Target, the tryptophan synthase alpha chain: MARISVAFEHRKAFIAFITGGDPDIETTEALIPQMAAAGADIIAIGIPFSDPIAEGIVIQQADERALRAGTTTDKLLDMVKRVRKKVTIPLVFMTYINPVFTYGTKHFFEKCAECGIDGVVIPDVPFEEREEVNGACVAAGIELITMIAPTSRERIDMISRYANGFLYCMSPLGVPEVRSKTIADLKEMINHIKEVSNIPCAISFGITTPEQAQEIATVSDGTIVGSAIVQLIAQNGKNCIEPVCQYVRKMKEAVASA

Starting nanobody: EVQLVESGGGLVQAGGSLRLFCAASGFTVSSYPMAWLRQAPGKRREWVALILPSGDTYYADSVKDRFTISRDNAKNTVSLQMNSLKPEDTAIYFCARDDDLFSMLWGQGTQVTVSS

The two are predicted to dock like this:
């Protein structure tokens, strides 16, 4: 999509994640335009789910807060429609597959397009099983964002040729890792991707501080941060806007100076 | 090397107490969200306690007011004080570092068994 790819043109992108409806819909609605103004190049909005087995604990708590506040997929879609009137940067949903199936796959992506969502990340749909969901995404003009971790060259080549928007690059799960080696492995993977594709690569690994963001941005096309932002929301509740925006400004400045 | 090693598990009678310890190496525990999770036989892993870099703490409803997470920055450890233990608290308990969205560093776990 031209909108998602524009976020990476002539710049290192800062991608910010928040859980939709944490602490409530009204706060999320107010926060998104402010994060965009503070420098976020893409905003990923999590659809809260009661069984988010692939997420870290900070994000699981955010899901619980949003659900207790009454957040639903329909309320998030309506909120995005309102926010899109104020915000032009790419907006991406992050959701598990079951909420999509329950909503009706075709209908969900049609609503996403109507409301102004540009892409979707579905953590529990691996690349090899994406065909049905990707067909519905393409029909609605929604980009299905692919997650990738260091793997064989053949698999990197296959994923890179068929991926859209950007590649969500992450470390392998469940294994203790040395930070410098993990970064080196991610850099090597990105070098292989660039041999076969111009797709932007954004890294989500070990990023809390501006210094860490700058480090990761030197080996990628951008950075993805979620937990640190969601922590600020947990700490400040309805007063989270200024603390989050201060953090986003510092992180974007660091990413841009890479 | 980044590593988490749990200790302090064992067998305890219902109503008793245990304190679990998590020794971290290769990073500073106060710089990351740190958590305790548990997995009972045949069940999914569930989080039980979280401590943020700020020092703020959070608990699952099932353990609230019975369990206390804390950290010792000088020793680079995280601990879980478990009081008023119930048979349903029987599980393998894991220490975890919450890196971001889909990245968590795990320890090997320590068994807690609560007998009736």

The site centres on a helical stretch of the target containing Ile57, Val58 and Gln61, covered by the nanobody's framework and CDR loops. CDR3 also reaches a largely hydrophobic region around target Phe17, Met94 and Met147. Numbering is sequential along each chain, and all substitutions are in the binder. Structures and outcomes alike are computed, and none has been tested by experiment.

## Mutant 1: Y59G, L101M

Together, Y59G and L101M are predicted to bind far more tightly than the start. Met101 preserves the leucine's contacts with target Phe17, Ile59 and Gly226 and its backbone hydrogen bond to Gly56, while Y59G removes a glancing contact with target Gln61. These small differences do not explain the gain. The mutant becomes the template, the best design so far, on which new substitutions are made.

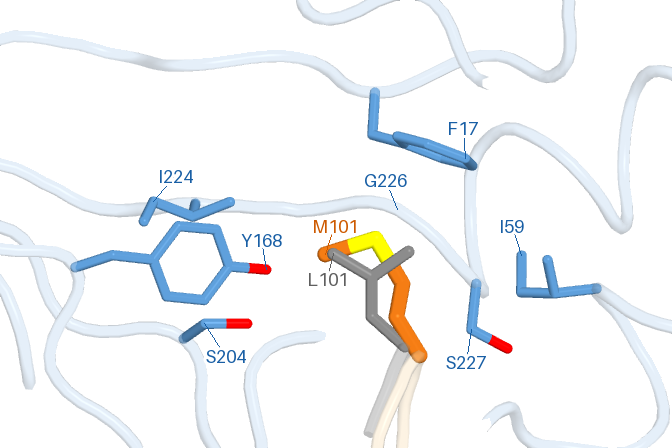
L101M near target Phe17, Ile59 and Gly226, with the old side chain gray, the new one orange and target residues blue. In every panel, a dashed line is a polar contact in that particular model; only those that persist from model to model count as bonds in the text.

## Mutant 2: D100Y, L105K

D100Y with L105K comes out far behind in the prediction. The template's Asp100 hydrogen-bonds to target Ser204 and the Ser227 backbone, whereas its Leu105 only grazes target Pro176. A bulky ring may fit that polar niche poorly, but the mutant cannot be placed reliably.

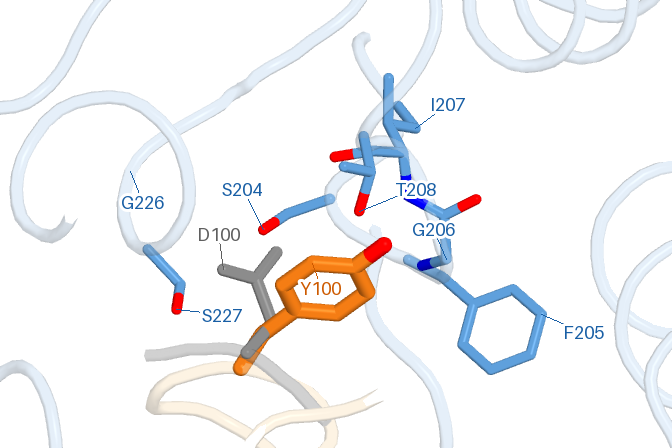
D100Y, laid onto the template's pose, near target Ser204 and Ser227.

## Mutant 3: L50V, F102N, S103K

L50V, F102N and S103K are predicted to destabilize the complex greatly, and leave its geometry uncertain. In the template, Leu50 covers target Ile57 and Val58, and binder Phe102 lies among target Met94, Pro123, Met147 and Met170. Shrinking both side chains plausibly sacrifices hydrophobic packing.

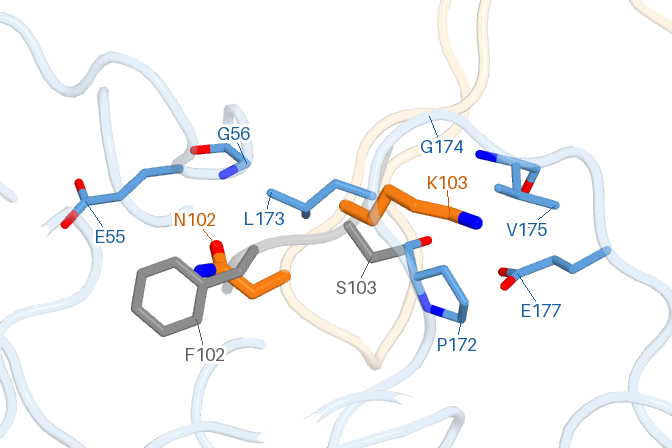
F102N and S103K, laid onto the template's pose, near target Glu55, Pro172 and Leu173.

## Mutant 4: Y58H, D100L

The pair Y58H and D100L is far inferior by the score. No dependable arrangement emerges, but leucine cannot make the aspartate's side-chain hydrogen bonds. Histidine may also cover target Gln61 less well than tyrosine does.

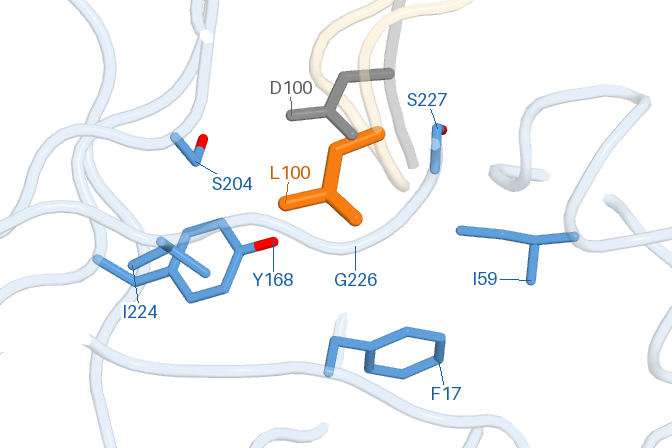
D100L near target Ser204, Gly226 and Ser227.

## Mutant 5: Y58R, M101I

Y58R and M101I are predicted to impair binding. Arg58 gains a hydrogen bond to target Gln61 but brings its positive charge close to target Arg65. The branched Ile101 keeps the backbone bond and exchanges contact with target Ile59 for Met94. Binder Ala35, Trp47 and Leu50 also lose interactions with the target helix, suggesting a poorer fit there.

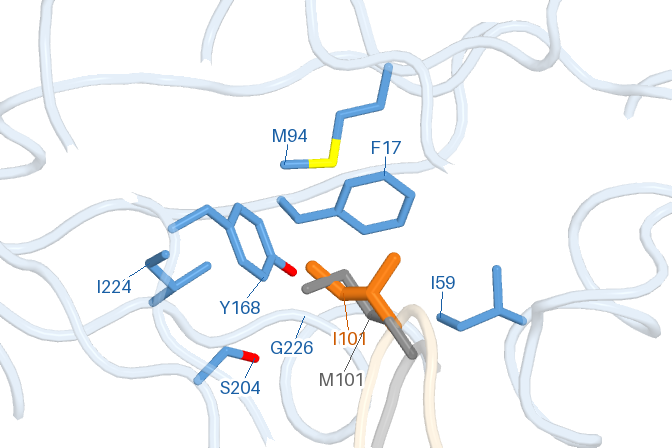
M101I among target Phe17, Ile59 and Met94.

## Mutant 6: L50H, R97Y, M101R

With L50H, R97Y and M101R, predicted binding is much weaker. The new contacts are uncertain, but the substitutions put polar groups at two hydrophobic positions and remove the charge that pairs binder Arg97 with target Glu177. Any of these could contribute.

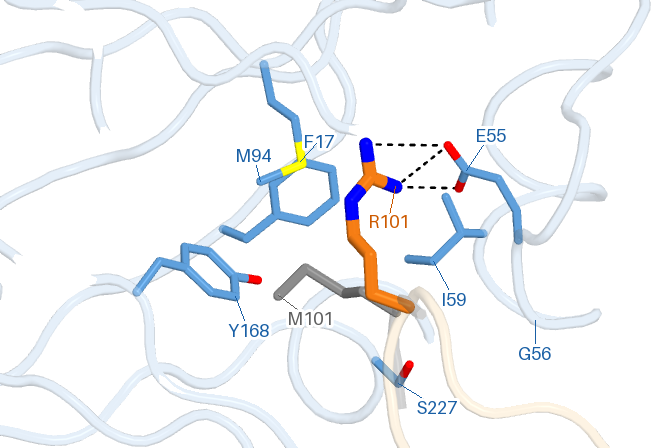
M101R near target Phe17, Ile59 and Met94.

## Mutant 7: L52Q, D100E, F102D

The prediction puts L52Q, D100E and F102D far behind, without settling on a binding mode. Burying a carboxylate among the target methionines that surround binder Phe102 would probably be costly. The other substitutions may disturb contacts with target Gln231, Gln235 and Ser204.

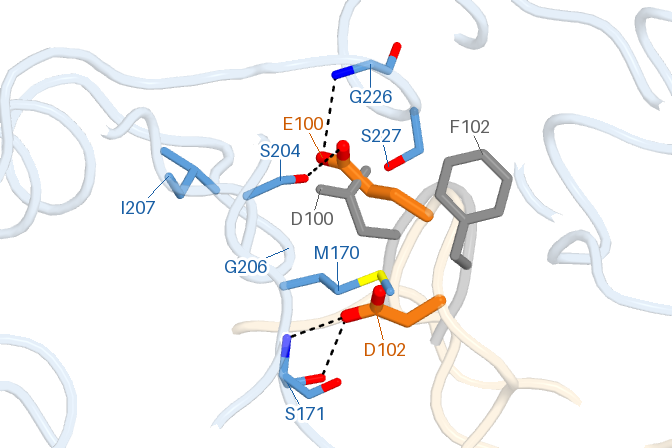
F102D and D100E near target Met170, Ser204 and Ser227.

## Mutant 8: D56S, M101G, S103R

D56S, M101G and S103R are predicted to destabilize the complex severely. Glycine gives up the methionine's packing against target Phe17, Ile59 and Gly226, and its backbone bonds to target Gly174 instead of Gly56. The nanobody shifts, with its Arg103 forming a salt bridge to target Glu129. This suggests that the side chain at 101 helps hold CDR3 in place.

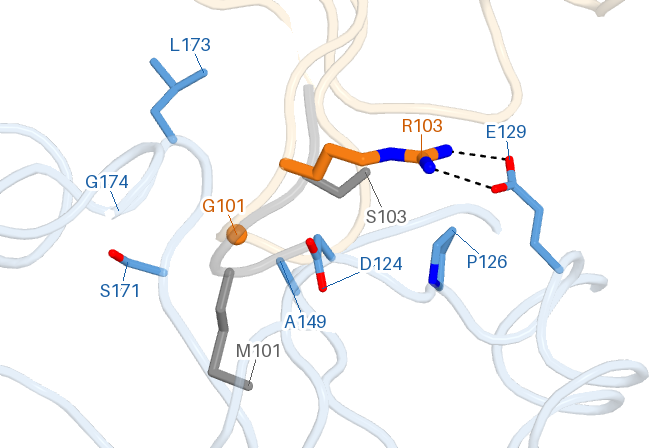
M101G and S103R near target Glu129 and Gly174, with the old binder laid onto the new pose.

## Mutant 9: L50I, L52V, Y58R

By the score, the combination of L50I, L52V and Y58R is far inferior. Ile50 retains target Ile57 but loses Val58, and the shorter Val52 no longer holds target Gln231 and Gln235. Arg58 pairs with target Glu64 but approaches target Arg68, and binder Arg97 loses its salt bridge. Lost contacts and repulsion probably outweigh the new ion pair.

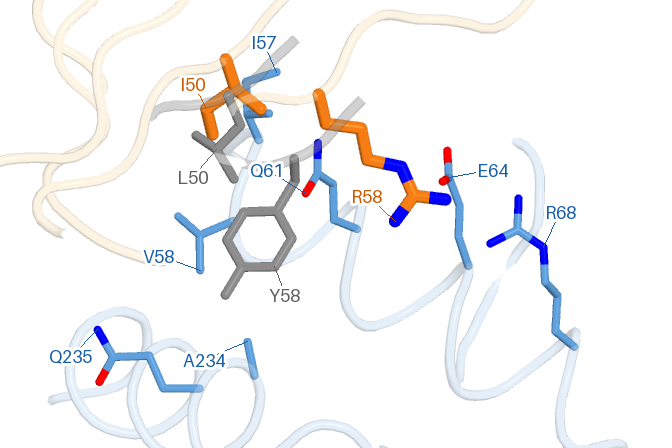
L50I and Y58R near target Ile57, Val58, Glu64 and Arg68.

## Mutant 10: L50V, Y58N, M104N

L50V, Y58N and M104N are predicted to impair binding greatly. All three side chains are smaller, and they merely skim the target's Gly56 to Gln61 stretch, where their predecessors fit closely. New contacts with target Ser227 and Tyr168 apparently cannot offset this and other losses.

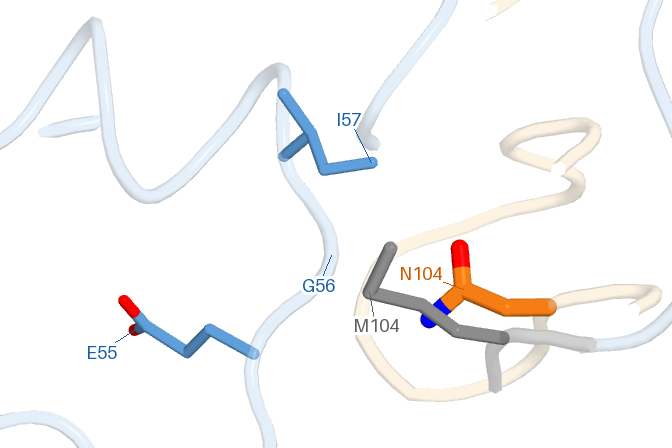
M104N beside target Glu55, Gly56 and Ile57.

## Mutant 11: A35P, P53F, D100R

A35P, P53F and D100R come out far behind in the prediction, with no trustworthy placement. Proline may distort the binder strand where Ala35 meets target Ile57, while arginine adds bulk and reverses the charge beside target Ser204.

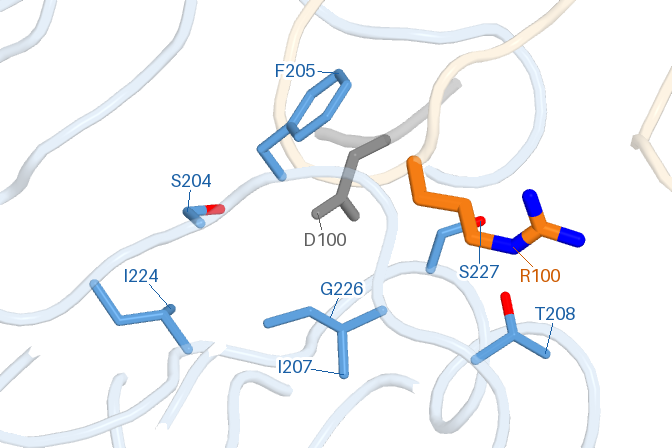
D100R, laid onto the template's pose, near target Ser204 and Ser227.

## Mutant 12: P33L, L52I, D56N

The mutant carrying P33L, L52I and D56N is predicted to bind far more weakly. The template's Pro33 rests against target Val58, and its Leu52 against target Gln231 and Gln235. Both positions stay nonpolar, so shape may matter, but the modelled complex is too uncertain to show how.

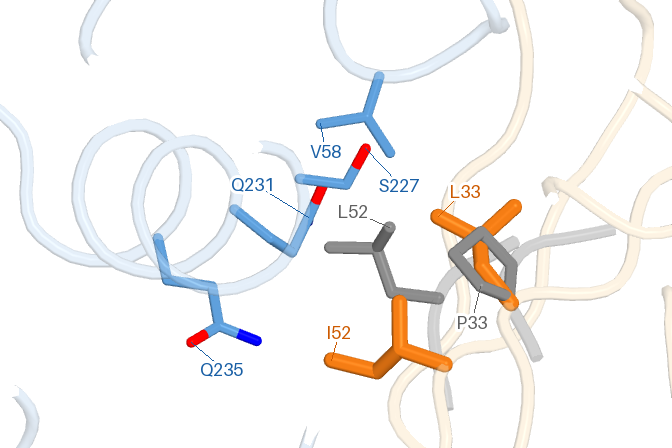
L52I and P33L near target Val58, Gln231 and Gln235.

## Mutant 13: F102I, S103H, M104R

F102I, S103H and M104R give a design far inferior by the score, whose position on the target is unresolved. Isoleucine may underfill the phenyl ring's pocket, and arginine introduces charge where binder Met104 covers target Gly56 and Ile57.

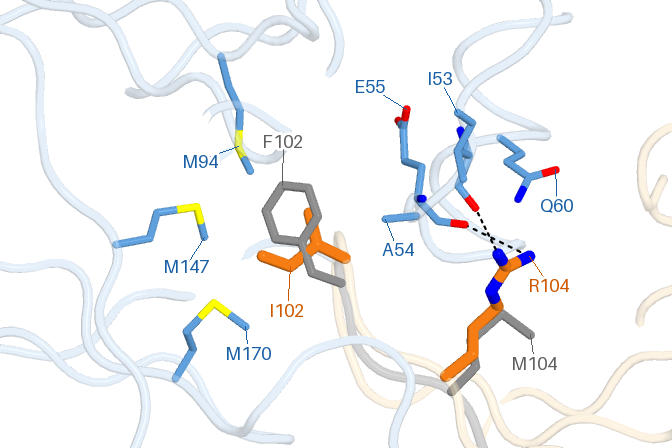
F102I and M104R near target Glu55, Met94 and Met147.

## Mutant 14: Y58F, S103R

Y58F and S103R are predicted to improve binding. Phe58 keeps a ring against target Gln61 and adds contact with target Ala234. Where serine only brushes target Ser171, Arg103 hydrogen-bonds to it and to the backbone of target Pro172 and Val175. Either gain may offset the contacts lost at target Glu177 and Glu55. Both substitutions join the template.

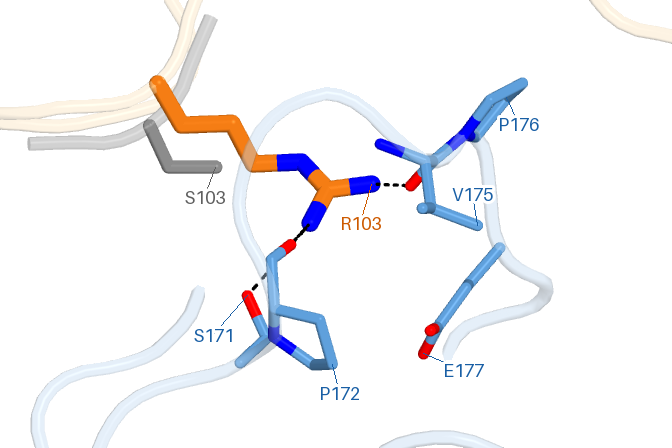
S103R beside target Ser171, Pro172 and Val175.

## Mutant 15: D56S, D99E, M104Y

D56S, D99E and M104Y come out ahead in the prediction. Binder positions 56 and 99 make little or no contact before or after, and Tyr104 keeps target Ile57 while losing Gly56. Elsewhere, binder Phe102 gains target Tyr168 and binder Arg103 bonds to the target's Ser171 backbone, although binder Leu50 and Asp100 lose contacts. The benefit may therefore be indirect. All three substitutions are carried forward.

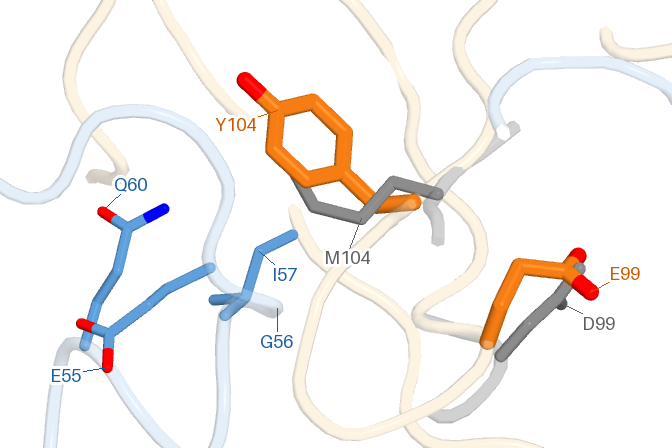
M104Y and D99E with target Glu55, Gly56 and Ile57.

## Mutant 16: A96Q, D100N

A96Q with D100N is predicted to destabilize the complex greatly, and yields no credible arrangement. In this template, Ala96 and Asp100 touch the target only lightly, so their contacts explain little. Glutamine may crowd target Ile57, or the aspartate's charge may matter.

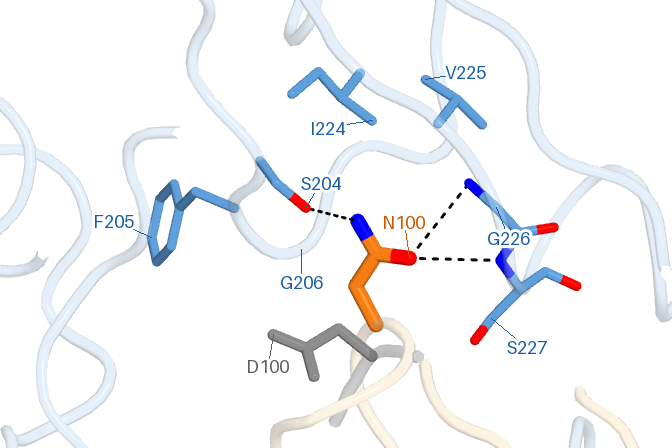
D100N near target Ser204, Gly226 and Ser227.

## The resulting design

Mutant 15 is the best overall and is far superior to the start by the score. It carries D56S, Y58F, Y59G, D99E, L101M, S103R and M104Y.

Its sequence: EVQLVESGGGLVQAGGSLRLFCAASGFTVSSYPMAWLRQAPGKRREWVALILPSGSTFGADSVKDRFTISRDNAKNTVSLQMNSLKPEDTAIYFCARDEDMFRYLWGQGTQVTVSS

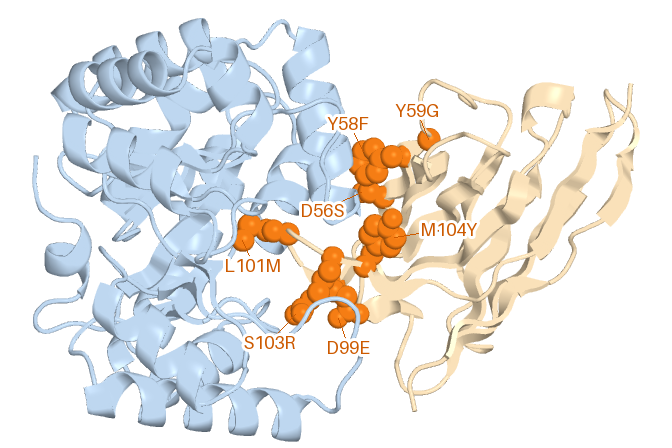
The final complex, with the target pale blue, the binder pale orange and side chains that differ from the start as orange spheres.

## What the target wants

The predictions favor a nonpolar cover over target Ile57 and Val58, supplied by binder Pro33, Ala35, Leu37, Trp47, Leu50 and a large uncharged residue at 104. Binder Asp98 hydrogen-bonds to the backbone of the same two residues. Nearby, the favored binder has leucine at 52 and an aromatic ring at 58.

In CDR3, they favor methionine at 101, phenylalanine at 102 and retention of aspartate at 100. Arginine at 103 can bond to the target's Ser171 loop, but it does not rescue a mutant lacking the side chain at 101.

The changes to avoid are smaller or charged side chains at the hydrophobic positions, and a positive charge at 58 near the target's arginines. Because every mutant combines substitutions, these preferences remain inferences from groups of changes.